Biochemist: The target is a CMP/dCMP-type deaminase domain-containing protein, with this sequence: MDIFLNNLKKTRLSDEDAKLIQAAKETADKLHLEGIHEVASALRTSKKHIYTGIHTNANVGFADVCGEVAAMCHALAHGEREYEAIVAVWGDGKGRYELLSPCGRCRELIGDFSEETYVIVGSLDEPYKVKVSDLLPLKYHRLSKES

The starting antibody Fv is: VH: EVQLVQSGAEVKKPGASVKVSCKASGYTFTSYFMYWVRQAPGQGLEWIGEIDPANGETNFNEKFKSRATLTVDTSTSTAYLELSSLRSEDTAVYYCARGTLGTYWGQGTLVTVSS VL: DIQMTQSPSSLSASVGDRVTITCKASQNVYFLLAWFQQKPGKAPKGLIYSANQLASGVPSRFSGSGSGTDFTLTISSLQPEDFATYYCQQGLKFPYTFGQGTKVEIK

Co-folded model of the target and the binder:
Amino acid sequence: MDIFLNNLKKTRLSDEDAKLIQAAKETADKLHLEGIHEVASALRTSKKHIYTGIHTNANVGFADVCGEVAAMCHALAHGEREYEAIVAVWGDGKGRYELLSPCGRCRELIGDFSEETYVIVGSLDEPYKVKVSDLLPLKYHRLSKES
Amino acid sequence: EVQLVQSGAEVKKPGASVKVSCKASGYTFTSYFMYWVRQAPGQGLEWIGEIDPANGETNFNEKFKSRATLTVDTSTSTAYLELSSLRSEDTAVYYCARGTLGTYWGQGTLVTVSS
Amino acid sequence: DIQMTQSPSSLSASVGDRVTITCKASQNVYFLLAWFQQKPGKAPKGLIYSANQLASGVPSRFSGSGSGTDFTLTISSLQPEDFATYYCQQGLKFPYTFGQGTKVEIK
């Protein structure tokens, strides 16, 4: 853990990144349902548009949907594929929040769109952003993409 | 438990330099920024600058940028503030604090600058 | 630089009182606001981070609220150990800046 964190290139948040965290917090509050909808994600596209999504706990765990996936699909539905930054926030519906790192599935998906996309991570007392490529070293790449 | 233990009080003459240490324990030293603050007698808190112990990158209050140096020694989990060209108005208690929002603080180091 | 202005500069209160301290930022700092307690001759102690998150080991009688430019620290029932000076700090833009402090004294 310490060796990995020592090599991680942390970038300070901008005003736009603080706004993005705030959007995720507000989405988590607005859509809160204990046990089902507690994590919201927000992403900012290269056109500076913000799209939000909400995590859904399903009856069968494999059917769960991450907030990041929901936010990316939301942006895709509006024709936007270029993402600058993404964040996920857990909320208890009572004013307590936590930043969440993306799960492995979300790291793969974000990285497939761009390895340069920033992911806001850390904690609310020390938030920072990192490139998604730094969260998934040696990411799988198909050798024959043309057919 | 998180602890930040600072070096002892210093008395300096104008024009000298001082180097204050801050030894961290109870957490992963490279996972958090370390910042430095001073408090002149009877005054409020003034932010000096910060260092990322993971890579040595620094940011400074412009007021101190020409005179302040922040370094770390990760093998001993210790951060250092060096302040040069001291003046009498640099007399203050100097604190290290962990993180952007200062959740843990060192006990303070009094630096007195007098002729 | 973002200026942080606290109100009041000092107050007198009795054990058991509800105490409210405000902090105003000259610019939007979103949620990046901390509160500290400092007793005479001691280092500051973190109370609240990110506007409303209670730091580890801090009693639940302390709470924070607000966002943007207007923030509040509340002590719901003042205890003898709470007589101190309280500071706010913004953590959005360099240089990080502190409020001038609010001294809470025994009435």
């Amino acid at each position: 853990m310490d060796i990995f964190l020592n090599n991680l290139k942390k970038t300070r948040l901008s005003d736009e990144d603080a706004k993005l965290i705030q959007a995720a917090k507000e989405t988590a509050d607005k859509l809160h349902l204990e046990g089902i909808h507690e994590v919201a994600s927000a992403l900012r596209t290269s056109k500076k548009h913000i799209y939000t999504g909400i995590h859904t706990n399903a009856n069968v765990g494999f059917a769960d949907v991450c907030g990041e996936v929901a936010a990316m699909c939301h942006a895709l539905a509006h024709g936007e594929r270029e993402y600058e930054a993404i964040v996920a926030v857990w909320g208890d519906g009572k004013g307590r929040y936590e930043l969440l790192s993306p799960c492995g599935r979300c790291r793969e998906l974000i990285g497939d769109f761009s390895e340069e996309t920033y992911v806001i991570v850390g904690s609310l007392d020390e938030p920072y952003k990192v490139k998604v490529s730094d969260l998934l070293p040696l990411k799988y790449h198909r050798l024959s993409k043309e057919s | 438990e998180v602890q930040l233990v600072q070096s002892g009080a210093e008395v300096k003459k104008p024009g000298a330099s001082v180097k204050v240490s801050c030894k961290a324990s109870g957490y992963t030293f490279t996972s958090y920024f370390m910042y430095w603050v001073r408090q002149a007698p009877g005054q409020g808190l003034e932010w000096i600058g910060e260092i990322d112990p993971a890579n040595g990158e620094t940011n400074f209050n412009e007021k101190f940028k020409s005179r302040a140096t922040l370094t770390v020694d990760t093998s001993t989990s210790t951060a250092y503030l060096e302040l040069s060209s001291l003046r009498s108005e640099d007399t203050a208690v100097y604190y290290c604090a962990r993180g952007t929002l200062g959740t843990y603080w060192g006990q303070g180091t009094l630096v007195t600058v007098s002729s | 630089d973002i200026q942080m202005t606290q109100s009041p500069s000092s107050l007198s209160a009795s054990v058991g009182d509800r105490v409210t301290i405000t902090c105003k930022a000259s610019q939007n700092v979103y949620f990046l606001l901390a509160w500290f307690q400092q007793k005479p001759g001691k280092a500051p102690k973190g109370l609240i981070y990110s506007a409303n998150q209670l730091a580890s080991g801090v009693p639940s009688r302390f709470s924070g609220s607000g966002s943007g430019t207007d923030f509040t620290l509340t002590i719901s029932s003042l205890q003898p150990e709470d007589f101190a000076t309280y500071y706010c700090q913004q953590g959005l833009k360099f240089p990080y800046t502190f409020g001038q402090g609010t001294k809470v004294e025994i009435k």

Structural biologist: None of these binders has been made or assayed, so all structures and binding effects are predictions.

Biochemist: Numbering each chain sequentially, with H: for heavy, L: for light and no prefix for the target, what does H:F33L do?

Structural biologist: It is predicted to be strongly deleterious. In the template, meaning the best design so far, H:Phe33 of CDR-H1 rests against Arg12 and Glu126 and makes a backbone hydrogen bond to Glu126. The mutant has no reliable pose, perhaps because leucine cannot replace that flat aromatic surface.

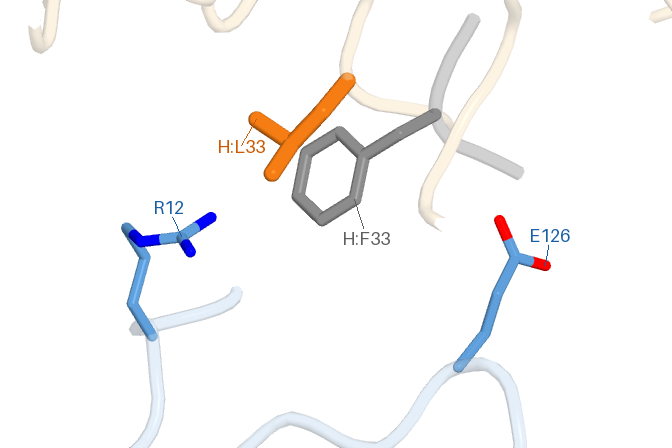
H:F33L near Arg12 and Glu126, with the old side chain gray, the new one orange and target residues blue. Throughout, dashed lines are the polar contacts of just the one model drawn; only those that persist from model to model count as bonds in the text.

Biochemist: What about L:F31W in CDR-L1?

Structural biologist: The modelled interaction gets weaker. L:Phe31 covers a hydrophobic patch formed by Ile21 and Leu124. With tryptophan, the antibody's placement becomes uncertain, suggesting that the larger ring fits this patch less well.

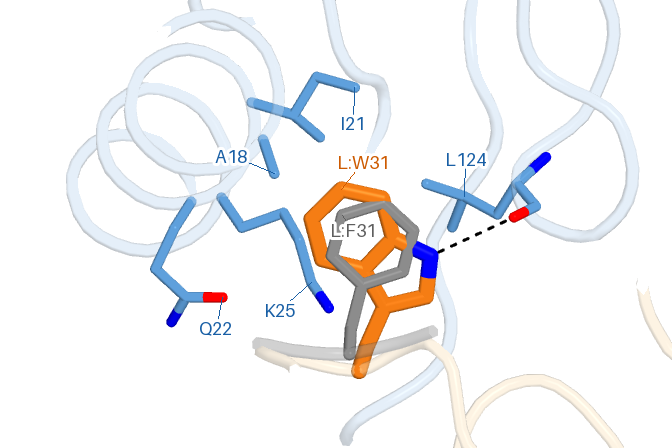
L:F31W beside target Ala18, Ile21, Gln22, Lys25 and Leu124.

Biochemist: And H:E50Q in CDR-H2?

Structural biologist: That is predicted to destabilize the complex greatly. H:Glu50 forms a salt bridge with Arg12. Glutamine has a similar shape but yields no dependable pose, so the negative charge probably matters.

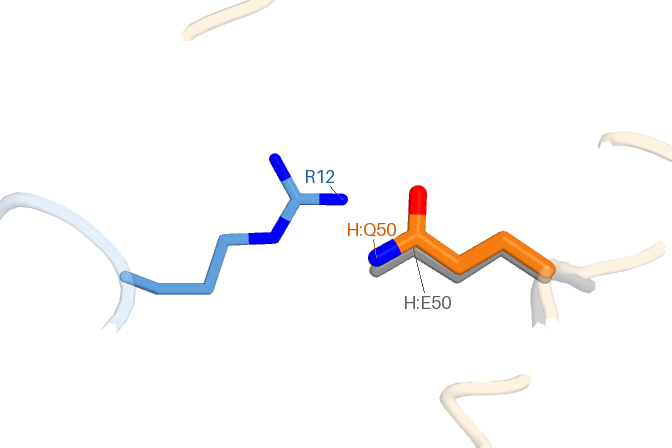
H:E50Q overlaid on the template's pose, with target Arg12.

Biochemist: How does L:L92Y fare?

Structural biologist: The modelled interface deteriorates sharply. L:Leu92 in CDR-L3 only grazes Asp15 and Ala18 on a target helix. There may be too little room for tyrosine, though the mutant's geometry is too uncertain to tell.

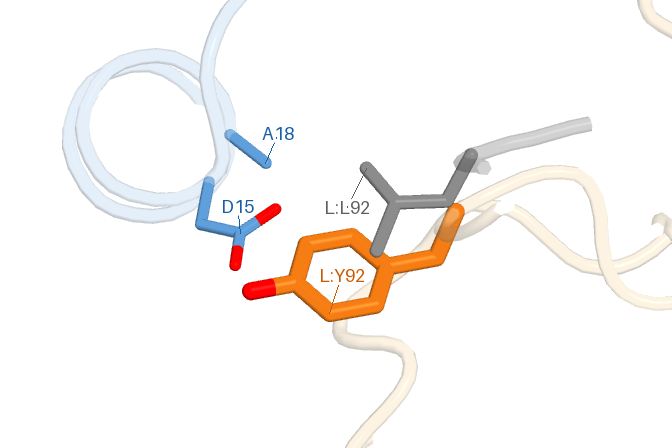
L:L92Y next to target Asp15 and Ala18.

Biochemist: What does the same exchange do in CDR-H3, as H:L101Y?

Structural biologist: It too is predicted to be highly deleterious. H:Leu101 lightly brushes Leu124 and Asp125, and the mutant cannot be placed with confidence. A bulky, rigid ring may be hard to accommodate beside this target loop.

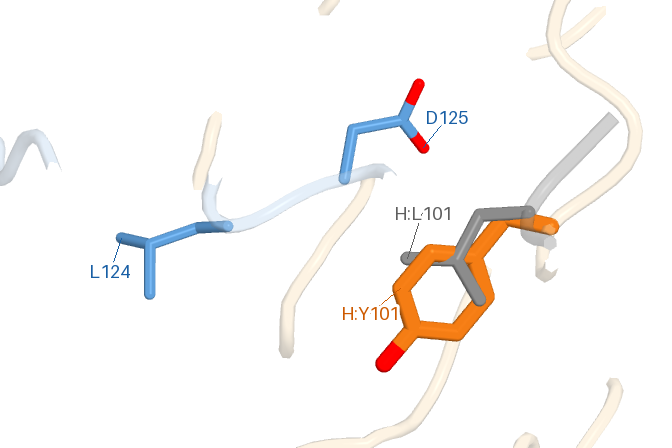
H:L101Y with target Leu124 and Asp125.

Biochemist: What happens with H:E50K + H:E57Y + L:Y49D + L:Y96R?

Structural biologist: The modelled interaction gets much weaker, and no clear pose emerges. In the template, H:Glu50 and L:Tyr96 hold Arg12, H:Glu57 pairs with Lys9, and the framework residue L:Tyr49 lies against Leu124 and Asp125. The mutations would put positive charges beside Arg12 and an acid beside Asp125. Repulsion is plausible, but no single mutation can be blamed.

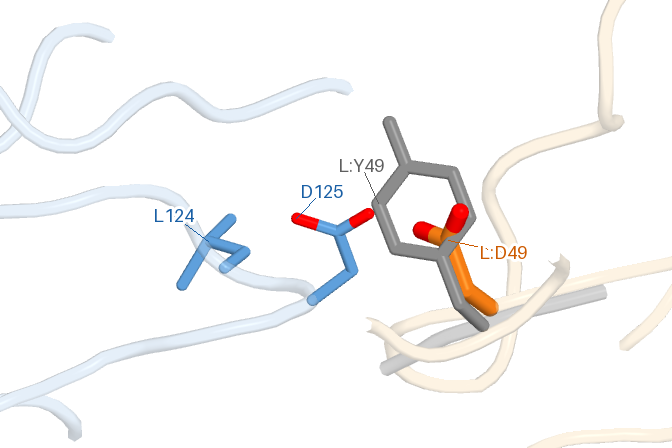
L:Y49D superimposed on the template's pose, near target Leu124 and Asp125.

Biochemist: And H:L101I + L:Y30F + L:F31G + L:S50D?

Structural biologist: This set is predicted to destabilize the complex severely, leaving its geometry unresolved. Glycine removes the ring covering Ile21 and Leu124, while aspartate replaces L:Ser50, which hydrogen-bonds to the Leu124 backbone. The changes at H:Leu101 and at L:Tyr30, which leans on Ala18 and Lys19, look milder, but their effects cannot be separated.

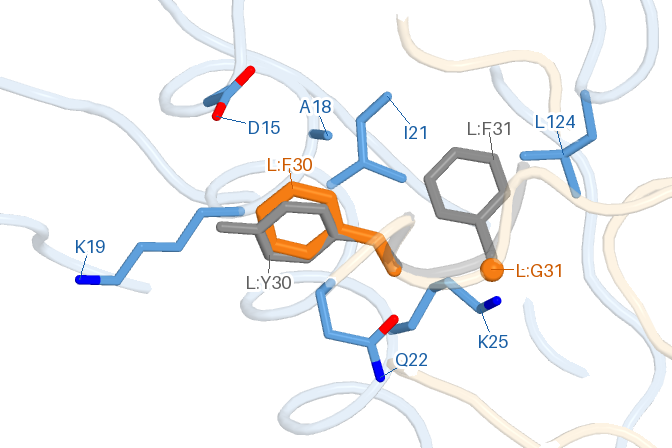
L:Y30F + L:F31G laid onto the template's pose, with target residues including Ala18, Lys19, Ile21 and Leu124.

Biochemist: What comes of L:K93G?

Structural biologist: The modelled interface deteriorates markedly. L:Lys93 in CDR-L3 makes a salt bridge with Asp15, and the mutant lacks a trustworthy pose. Glycine removes that charge and may also loosen the loop, so the bridge need not be the explanation.

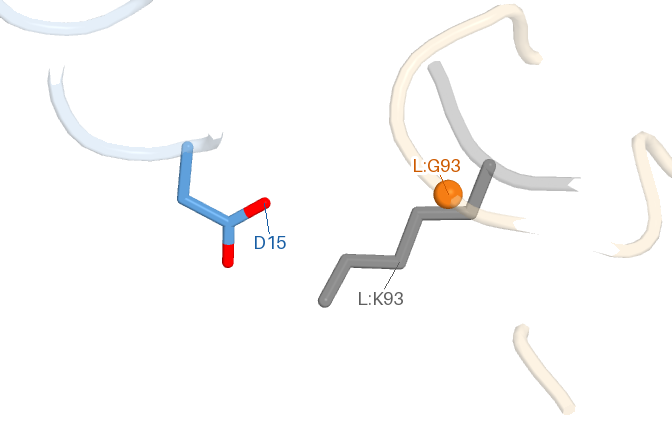
L:K93G opposite target Asp15.

Biochemist: How about L:S50L in CDR-L2?

Structural biologist: It is predicted to be very deleterious, with no settled binding mode. The small L:Ser50 hydrogen-bonds to the Leu124 backbone. Leucine has no hydroxyl for such a bond and probably crowds the site.

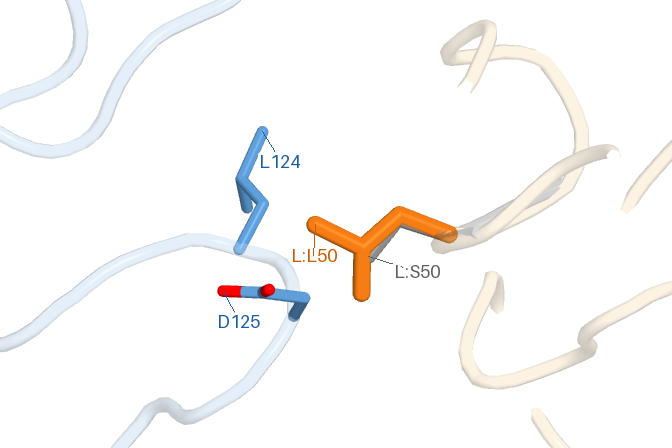
L:S50L placed on the template's pose, beside target Leu124 and Asp125.

Biochemist: What is the result of H:E50G + H:G99P + L:Y30K + L:Y49D?

Structural biologist: The modelled interaction gets far weaker. The mutant gives up the acid paired with Arg12 and two tyrosines that lie against the target, bringing like charges toward Lys19 and Asp125. Proline could also distort CDR-H3 where H:Gly99 skims Glu126. Without a credible pose, these remain possibilities.

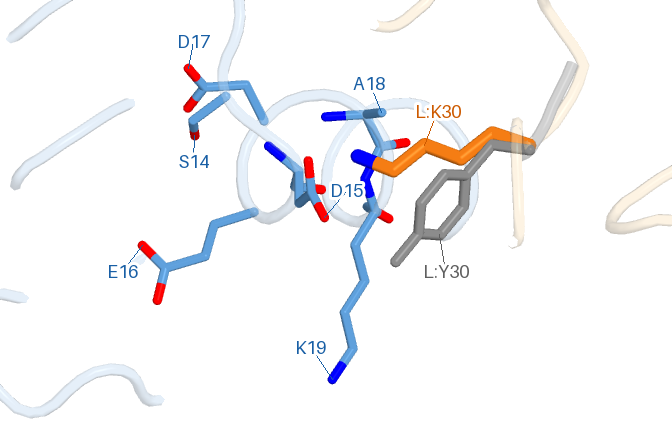
L:Y30K overlaid on the template's pose, along target Ser14 through Lys19.

Biochemist: And H:T28I + H:T103E + L:Y49R + L:N52S?

Structural biologist: Together they are predicted to destabilize the complex heavily. H:Thr28 hydrogen-bonds to Asp2, H:Thr103 and L:Tyr49 both contact Asp125, and L:Asn52 just reaches Gly95 and Tyr97. Losing the threonine hydroxyl near Asp2, adding an acid near Asp125 or removing the tyrosine ring might each hurt, but the mutant's pose is too doubtful to say.

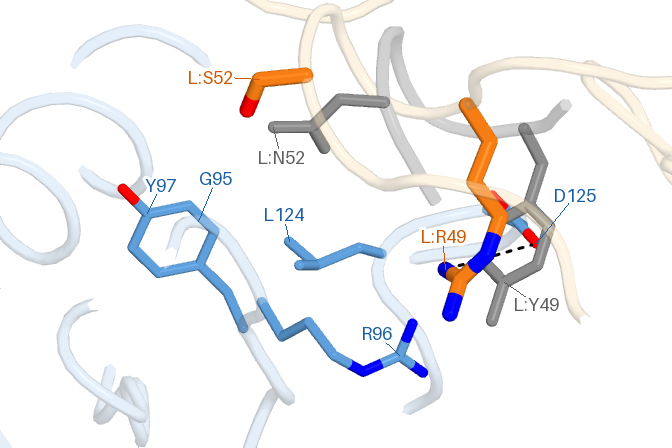
L:Y49R + L:N52S with target Gly95, Arg96, Tyr97, Leu124 and Asp125.

Biochemist: What does H:S31N do in CDR-H1?

Structural biologist: The modelled interface deteriorates greatly, and the antibody has no firm placement. H:Ser31 bonds to Lys10 through its backbone, which asparagine could also do, so the contacts don't explain this result.

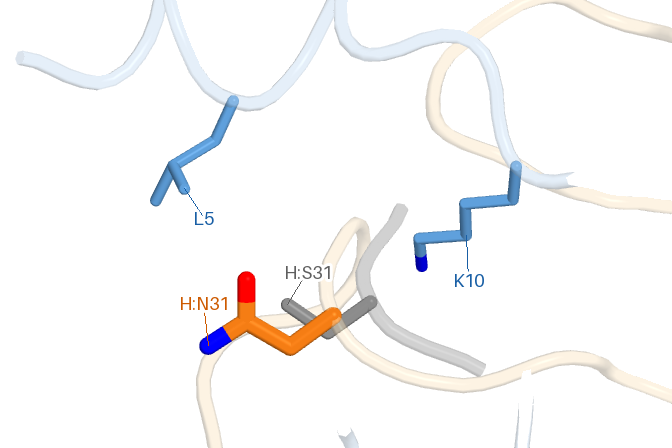
H:S31N near target Leu5 and Lys10.

Biochemist: How does L:Y30V fare?

Structural biologist: It is predicted to be strongly beneficial, and this mutant becomes the template. L:Val30 keeps tyrosine's contacts with Ala18 and Lys19 and adds Asp15, so a compact side chain may sit better against this helix. Elsewhere, H:Leu101 gains a backbone-to-backbone hydrogen bond with Asp125, while H:Thr100 loses its hydrogen bonds to Glu126 and L:Lys93 its salt bridge. That exchange suggests a wider adjustment of the interface.

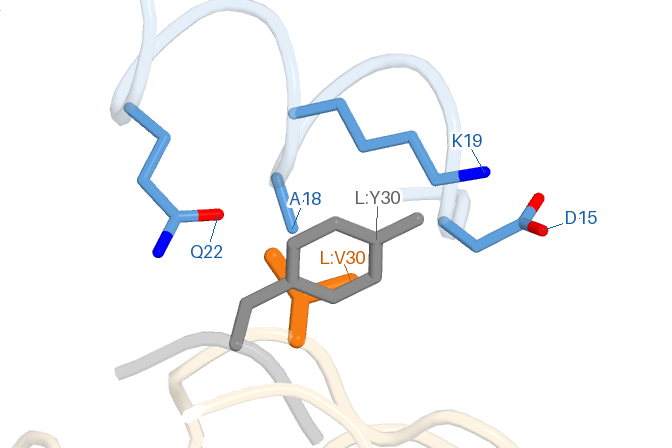
L:Y30V against target Asp15, Ala18, Lys19 and Gln22.

Biochemist: On that template, what about L:F31T?

Structural biologist: The modelled interaction gets much weaker. L:Phe31 now touches Ala18 as well as Ile21 and Leu124. Threonine gives no convincing pose and is probably too small and polar to span them. Since tryptophan also does worse, phenylalanine seems well sized for this patch.

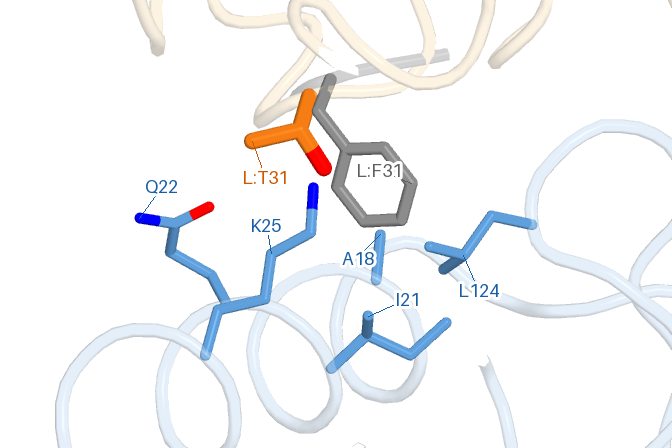
L:F31T among target Ala18, Ile21, Gln22, Lys25 and Leu124.

Biochemist: And L:F94L in CDR-L3?

Structural biologist: This mutation is predicted to stabilize the complex, so it joins L:Y30V in the template. Leucine lies against Arg12 just as phenylalanine does. H:Phe33 loses its own contact with Arg12, while H:Thr100 gains a hydrogen bond to the Asp125 backbone and a contact with Glu126. The smaller side chain may let the neighbouring loops settle differently.

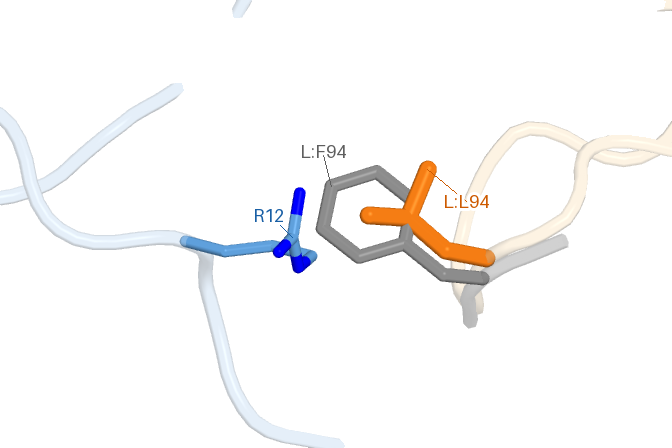
L:F94L alongside target Arg12.

Biochemist: What happens with H:L101Q?

Structural biologist: It is predicted to be roughly neutral, so the template stays unchanged. Glutamine keeps leucine's contact with Asp125 and adds hydrogen bonds to the backbones of Leu124 and Asp125. However, L:Leu54 loses a backbone hydrogen bond to Arg96. That loss, or the cost of stripping water from an amide, may offset the gain.

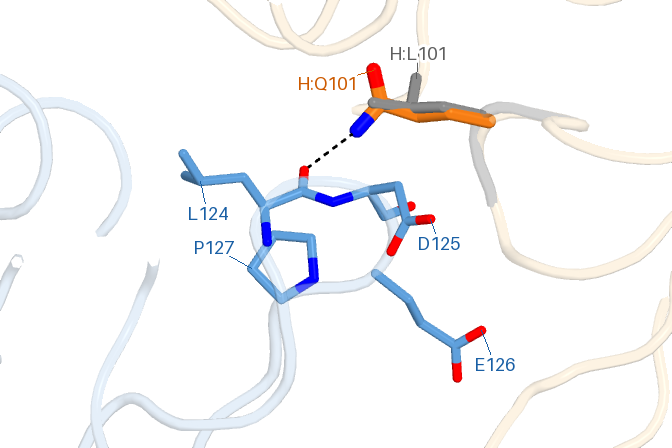
H:L101Q beside target Leu124 through Pro127.

Biochemist: What about H:T100S + H:L101Q + L:G91A + L:K93Y?

Structural biologist: The modelled interface improves, and all four mutations are kept. H:Ser100 trades threonine's bond to the Asp125 backbone for side-chain and backbone hydrogen bonds to Glu126. H:Gln101 bonds to the Leu124 backbone in place of leucine's contact with Asp125. Like the glycine it replaces, L:Ala91 has no persistent target contact. L:Tyr93 only grazes Asp15, giving up a salt bridge that is present again in the template. Farther off, H:Thr30 picks up hydrogen bonds to Asn6 and Lys10. Since H:L101Q alone is neutral, the gain presumably involves the other mutations, though none is isolated.

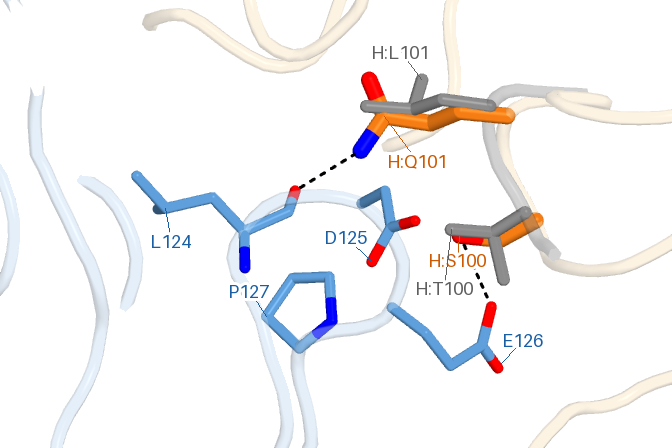
H:T100S + H:L101Q with target Leu124, Asp125, Glu126 and Pro127.

Biochemist: Which design is best overall?

Structural biologist: The one carrying H:T100S + H:L101Q + L:Y30V + L:G91A + L:K93Y + L:F94L. Its modelled interaction is far stronger than the starting design's, and its interface is confidently predicted. Its sequence is: VH: EVQLVQSGAEVKKPGASVKVSCKASGYTFTSYFMYWVRQAPGQGLEWIGEIDPANGETNFNEKFKSRATLTVDTSTSTAYLELSSLRSEDTAVYYCARGSQGTYWGQGTLVTVSS VL: DIQMTQSPSSLSASVGDRVTITCKASQNVVFLLAWFQQKPGKAPKGLIYSANQLASGVPSRFSGSGSGTDFTLTISSLQPEDFATYYCQQALYLPYTFGQGTKVEIK

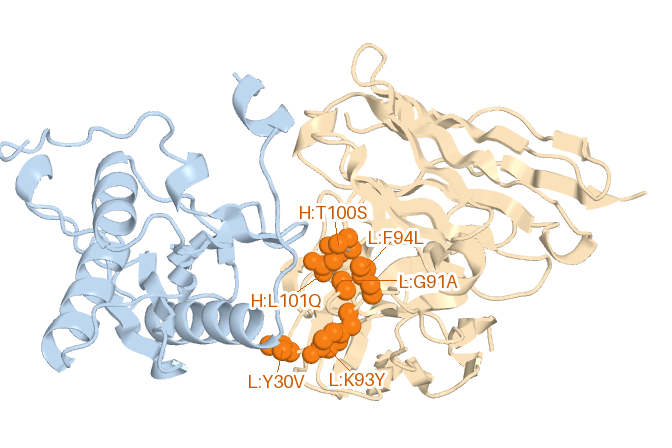
The whole final complex, with the target pale blue, the binder pale orange and side chains that differ from the start as orange spheres.

Biochemist: So what does this target want from a binder?

Structural biologist: The predictions favor acids facing its basic loop: H:Glu50 for Arg12, H:Asp52 for Lys10 and H:Glu57 for Lys9. Arg12 also takes a hydrogen bond from L:Tyr96 and nonpolar contact from L:Leu94. Along the helix from Asp15 to Gln22, they favor compact L:Val30 beside aromatic L:Phe31, which also reaches Leu124.

For the loop from Leu124 to Glu126, they favor aromatic cover from H:Tyr32, H:Phe33 and L:Tyr49, hydrogen bonds from L:Ser50 and H:Ser100, and a salt bridge from H:Arg98 to Asp125. Leucine and glutamine both serve at H:101.

They argue against neutralizing H:Glu50, resizing L:Phe31, and placing leucine at H:33 or L:50, tyrosine at L:92 or H:101, glycine at L:93 or asparagine at H:31. Overall, the predictions appear to favor a good fit over simply adding bulk or polar contacts.